The target is the anti-adapter protein IraP: MKNLIAELLVKLAQKEEEAKELTVQVEALEIVVTALLRHMEHDAQQALIQDIEQAIDQVTPCPPVNDHDAMLLQQYLKKLLRHPRS

The starting minibinder: SSPEIEETIRQIQETRRRIREILREAGHSISPEAMREVIMLVIYAGLLLRRLRRLMREEAANQ

Here is the predicted structure of the unmutated complex.
Amino acid sequence: MKNLIAELLVKLAQKEEEAKELTVQVEALEIVVTALLRHMEHDAQQALIQDIEQAIDQVTPCPPVNDHDAMLLQQYLKKLLRHPRS
Amino acid sequence: SSPEIEETIRQIQETRRRIREILREAGHSISPEAMREVIMLVIYAGLLLRRLRRLMREEAANQ
């Protein structure tokens, strides 16, 4: 029993490290996407941002996303799509 | 709960792979449609990360 608990704790620590790595990797992609967005023509950029915001307002949650996650989706969207000058 | 954690990790990795593929194929000139998909996928990956953290906290609490 003690060995099983210790093995579980080690496995959880490994998953914690994996989650941290995934976080960094996704954040790197967010930076790349933001940079690409800044290089778009201003009118095209604004049209794209508006299209995405409208699509998100109309989307029902996907299976891995519940109502709570849907609210976080909108907040995350606004954070990611903040005015390119910011 | 452990199977849900593994599935969420796999979904994040798959989503990352798709983003990287779109960016690689677009190269220097990304179309608005491809950019739209990349942004949606990045947002989806972020939500999956939040789900992953929640599932891991729940798993630890059930020790």

All structures and effects described here are computed, and none has been measured by experiment.

## Design 1

E6R, L49A and M56V probably leave the binder holding IraP much less tightly. Binder L49 rests against target L22, T23 and V26, whereas the short alanine only grazes T23. Position 6 loses its salt bridge to target K15, which binder E59 takes over, and V56 no longer reaches target A19. Lost hydrophobic packing is a plausible cause.

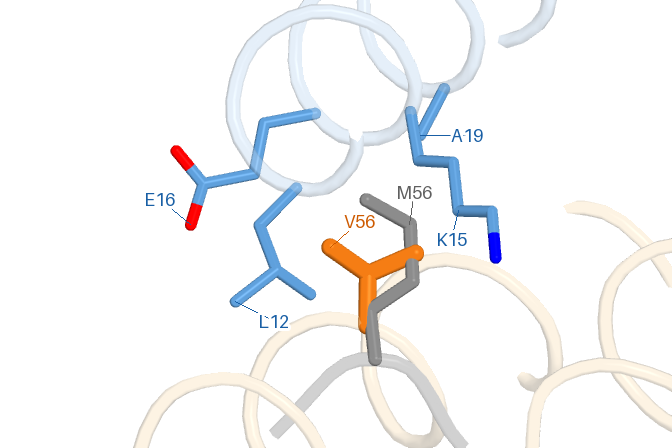
M56V beside target K15, E16 and A19, with the old side chain gray, the new one orange and target residues blue. Dashes in these pictures mark polar contacts in a single prediction; the text goes by what most predictions agree on, which may be fewer bonds.

## Design 2

I39V, L49F and E59Q, applied to the parent sequence, yield a far looser binder in the prediction, with no reliable bound structure. Valine may underfill the space by target V33 and I52, or phenylalanine may crowd target L22, T23 and V26. Binder E59 has little contact to lose.

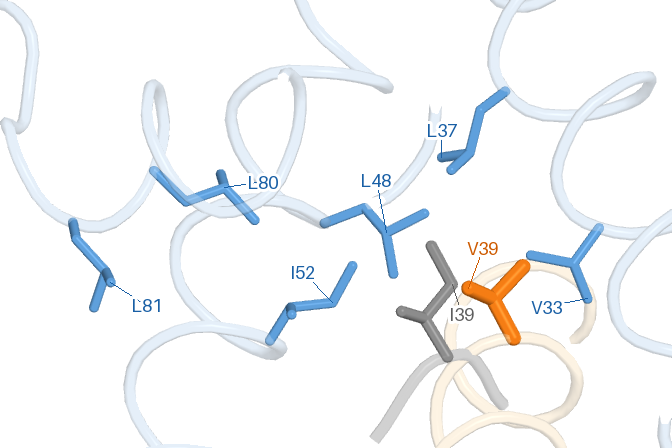
I39V among target V33, L37, I52 and L80.

## Design 3

For R16W, P32Y and M35G, the computed call is strongly unfavorable, and the binder cannot be placed with confidence. In the parent sequence, R16 hydrogen-bonds to target Q25, P32 brushes target L48, and M35 nestles among target V33, L36, L37 and L48. Glycine removes that last side chain and may also destabilize the second helix.

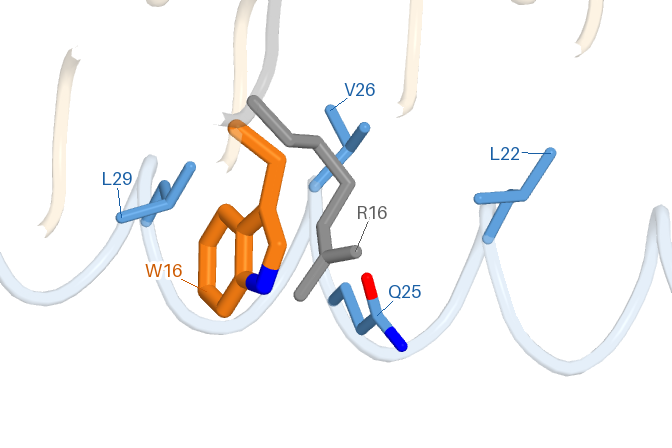
R16W near target L22, Q25, V26 and L29.

## Design 4

With E6A, L49A and Q63V in place, the binder is predicted to fall far short of the parent sequence. The salt bridge to target K15 disappears, contact with target L8 thins, and binder R53 loses its hydrogen bond to target T23. Alanine again leaves position 49 barely engaged, though both L49A designs also change E6, so the blame cannot be separated.

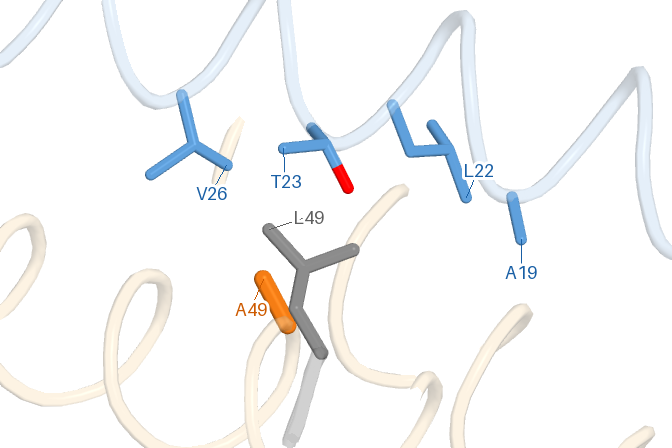
L49A facing target A19, L22, T23 and V26.

## Design 5

Modeled here are M40R, L47R and R51E, which appear to impair binding severely. No dependable complex emerges. Binder M40 and L47 normally meet target I56 and L73, greasy side chains that probably accommodate arginine poorly. R51 has no steady partner in the parent sequence.

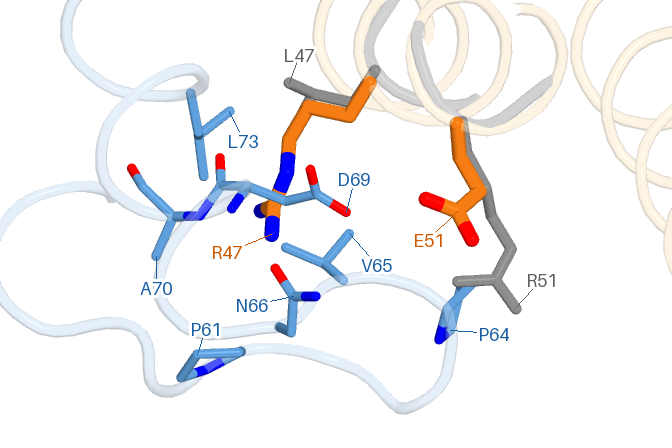
L47R and R51E laid onto the parent's pose, near target V65, D69 and L73.

## Design 6

Q13R and R16V are predicted to leave the binder gripping IraP more tightly. On the first helix, R13 keeps contact with target L22 and adds a salt bridge to target E18. V16 gives up the hydrogen bond to target Q25 but stays against the nonpolar L29. The new charge pair plausibly outweighs that loss. Both edits join the parent sequence.

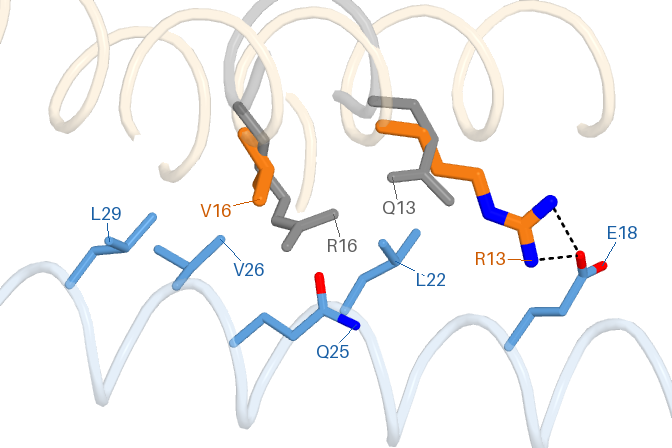
Q13R and R16V along target E18, L22, Q25 and L29.

## Design 7

Applying L23Q and R36H yields what is expected to be a much looser binder, with no trustworthy pose. In the parent sequence, R36 forms a salt bridge with target D51, which the shorter, mostly neutral histidine is unlikely to keep. L23 only skims the target, so it may matter more for the binder's own fold.

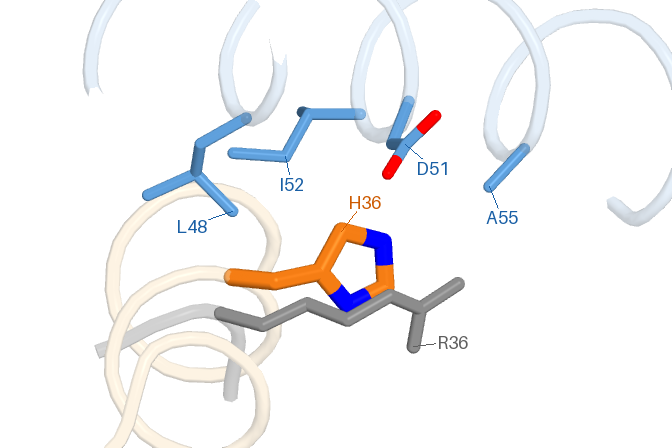
R36H beside target L48, D51 and I52.

## Design 8

The predicted verdict on R36H and I39H is heavily unfavorable, and the placement is again uncertain. Besides risking the salt bridge to target D51, this pair puts a polar ring where binder I39 meets target V33, L48 and I52, probably a poor match for that oily patch.

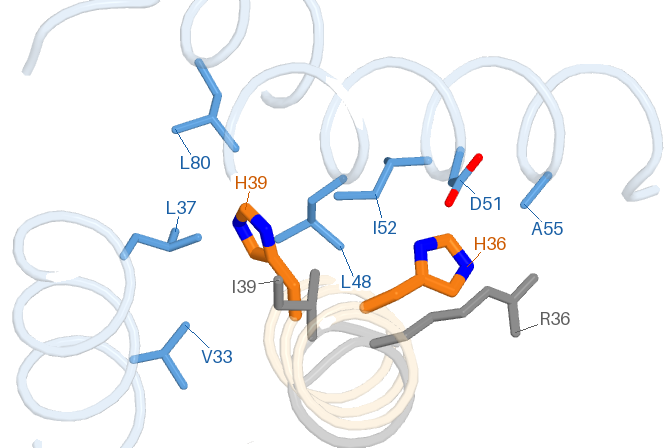
I39H and R36H near target V33, L48, D51 and I52.

## Design 9

Carrying M40F and R50A, the modeled binder appears to match the parent sequence. F40 spreads over target I52, A55 and I56, while A50 surrenders a hydrogen bond to target H68 and most contact with L72. Gain and loss may cancel. The parent sequence stays unchanged.

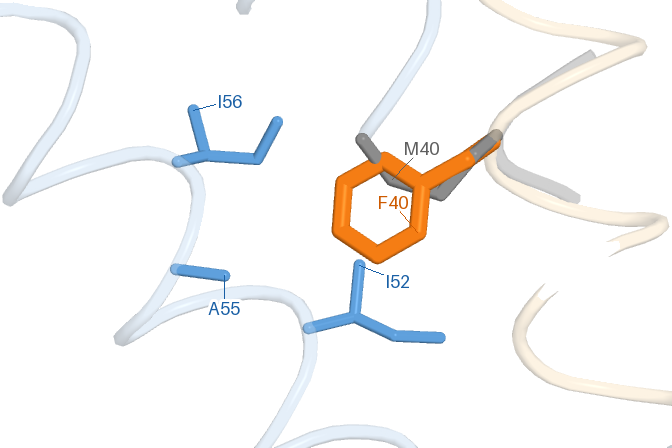
M40F against target I52, A55 and I56.

## Design 10

Next come I9T and I19V, which leave computed binding about the same. Binder V19 still reaches target L29, while T9 pulls back from target E18 and L22. The contacts do not explain why that costs so little. Neither edit is kept.

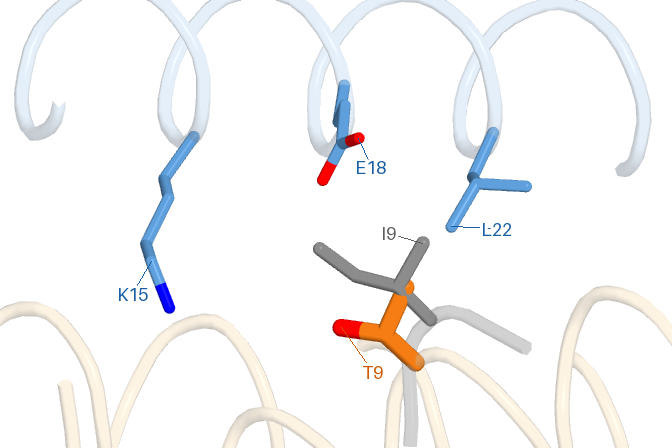
I9T near target K15, E18 and L22.

## Design 11

I30P, G46K and R50A probably make the binder hold IraP more tightly, according to the model. Where glycine offers almost nothing, K46 lies against target Y76 and forms a salt bridge with E30, despite the like charge of target K79 nearby. In the binder's loop, P30 picks up target L36. These gains seem to outweigh losing R50's hydrogen bond to target H68. All three edits carry forward.

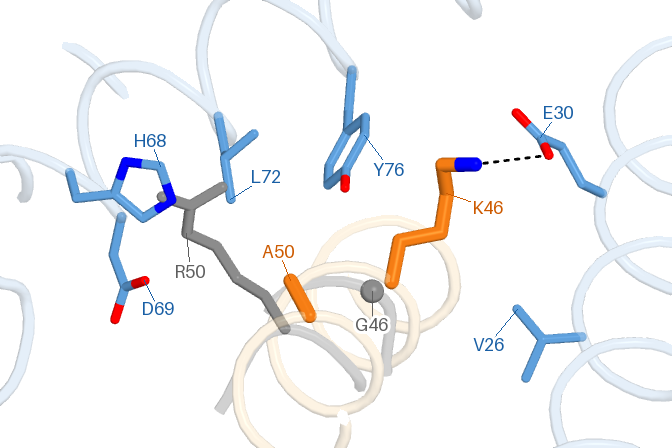
G46K and R50A with target E30, H68, L72 and Y76.

## Design 12

R20Q, P32K and M35E together yield a far weaker predicted binder. Positions 20 and 32 let go of target L29 and M40, respectively. E35 keeps only target L36, where methionine also reaches L37 and M40. Charged side chains probably suit this hydrophobic end of the site poorly.

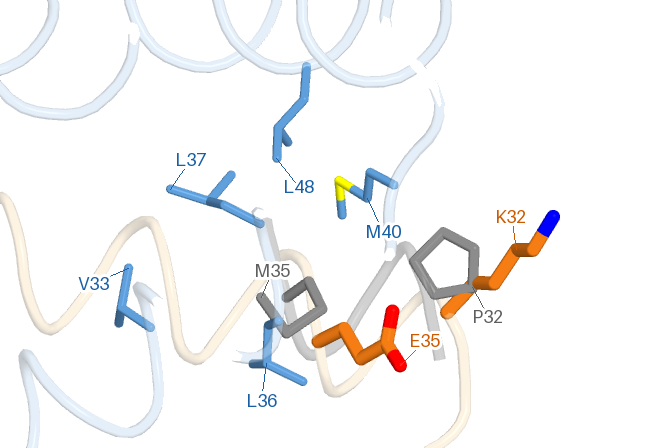
M35E and P32K near target L36, L37 and M40.

## Design 13

For M40K, K46Y and Q63M, the computed call is neutral. Y46 trades the salt bridge with target E30 for a hydrogen bond and adds contact with V26 and E27, suggesting that a charge is not essential here. K40 shifts from target I56 to V59, and M63 settles against target L8 and L9. None is retained.

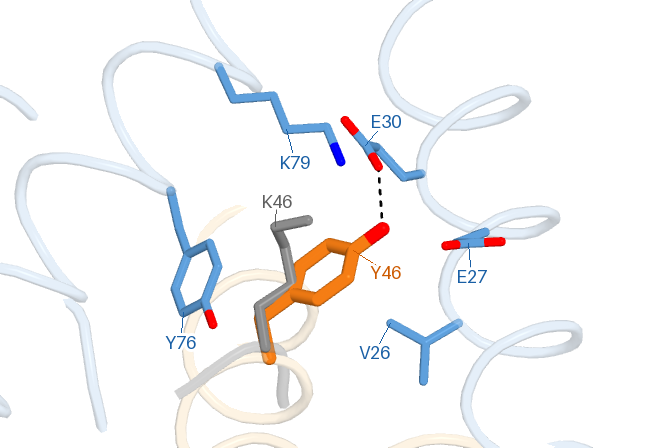
K46Y among target V26, E27, E30 and Y76.

## Design 14

With I19L and M35Q in place, the binder is expected to underperform the parent sequence. L19 preserves contact with target L29, but Q35 loses target L36 and L37. Glutamine's polarity is the likelier culprit, consistent with the designs carrying glycine or glutamate here.

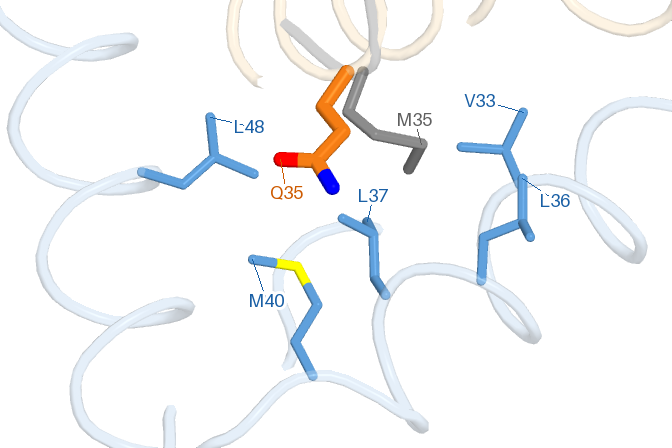
M35Q beside target L36, L37 and M40.

## Design 15

This design models I12F, L23D and R54H, which appear to weaken binding greatly, leaving no convincing bound arrangement. Phenylalanine may crowd target L22, aspartate brings charge toward a nonpolar stretch from target L29 to L36, and histidine probably forfeits R54's salt bridge with target D69.

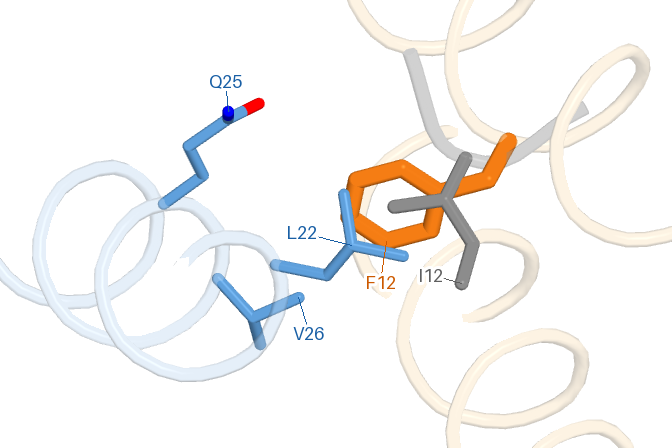
I12F near target L22, Q25 and V26.

## Design 16

L52I and E59D should, by the prediction, leave binding about as tight as before. Binder I52 eases away from target A19, and D59 loses a faint contact with target L12. Both contacts seem peripheral, and the parent sequence stands.

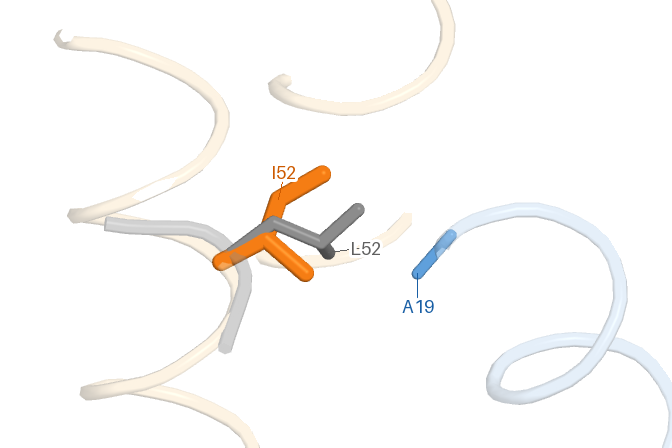
L52I opposite target A19.

## Design 17

I9F, I43V and L47M, applied to the parent sequence, yield a tighter predicted binder. F9 covers target K15, E18, A19 and L22, where isoleucine engages only E18. V43, though smaller, adds target L73 and Y76 to its contact with L77. M47 trades target L72 and L73 for D69, which also gains a salt bridge from binder R51. A closer fit along both helices may explain the result, and all three edits are kept.

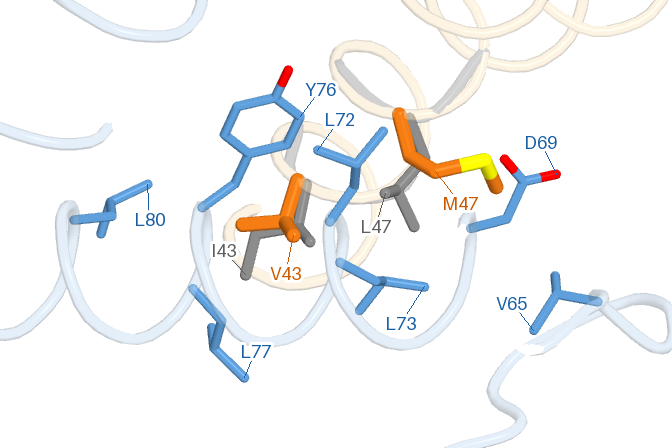
L47M and I43V with target D69, L73, Y76 and L77.

## What IraP wants from a binder

Design 17 is the best overall and is predicted to bind far better than the start. It carries I9F, Q13R, R16V, I30P, I43V, G46K, L47M and R50A.

Its sequence: SSPEIEETFRQIRETVRRIREILREAGHSPSPEAMREVIMLVVYAKMLLARLRRLMREEAANQ

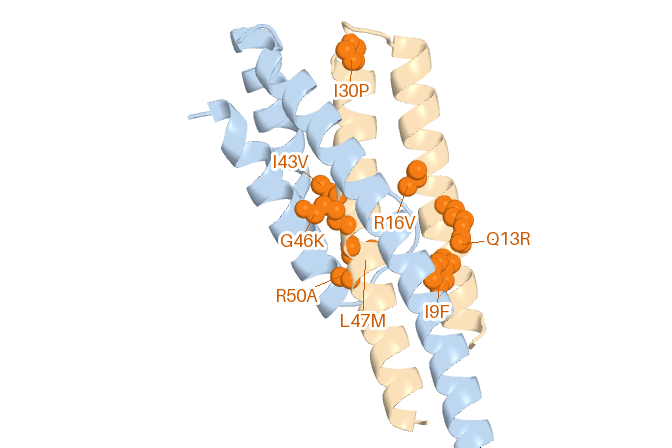
The final complex, with IraP pale blue, the binder pale orange and side chains changed from the start as orange spheres.

The predictions favor a long hydrophobic face with polar partners along its edges, although edits always come in groups, so each residue's role is inferred. On the second helix, M35 and I39 supply nonpolar bulk around target L37, V43 and M47 meet target Y76, and L49 covers target L22, T23 and V26. The first helix adds an aromatic ring at position 9 and compact aliphatic side chains at 16 and 19, against target L29.

Around that core, binder R13, R36, K46 and R51 pair with target E18, D51, E30 and D69, respectively, while binder E6 pairs with target K15. Tyrosine also seems acceptable at 46.

The predictions disfavor designs that put polar residues at binder positions 23, 35 or 39, strip position 35 to glycine, or place arginine at 47. The same goes for those that make L49 much smaller or larger, or replace E6 or R36.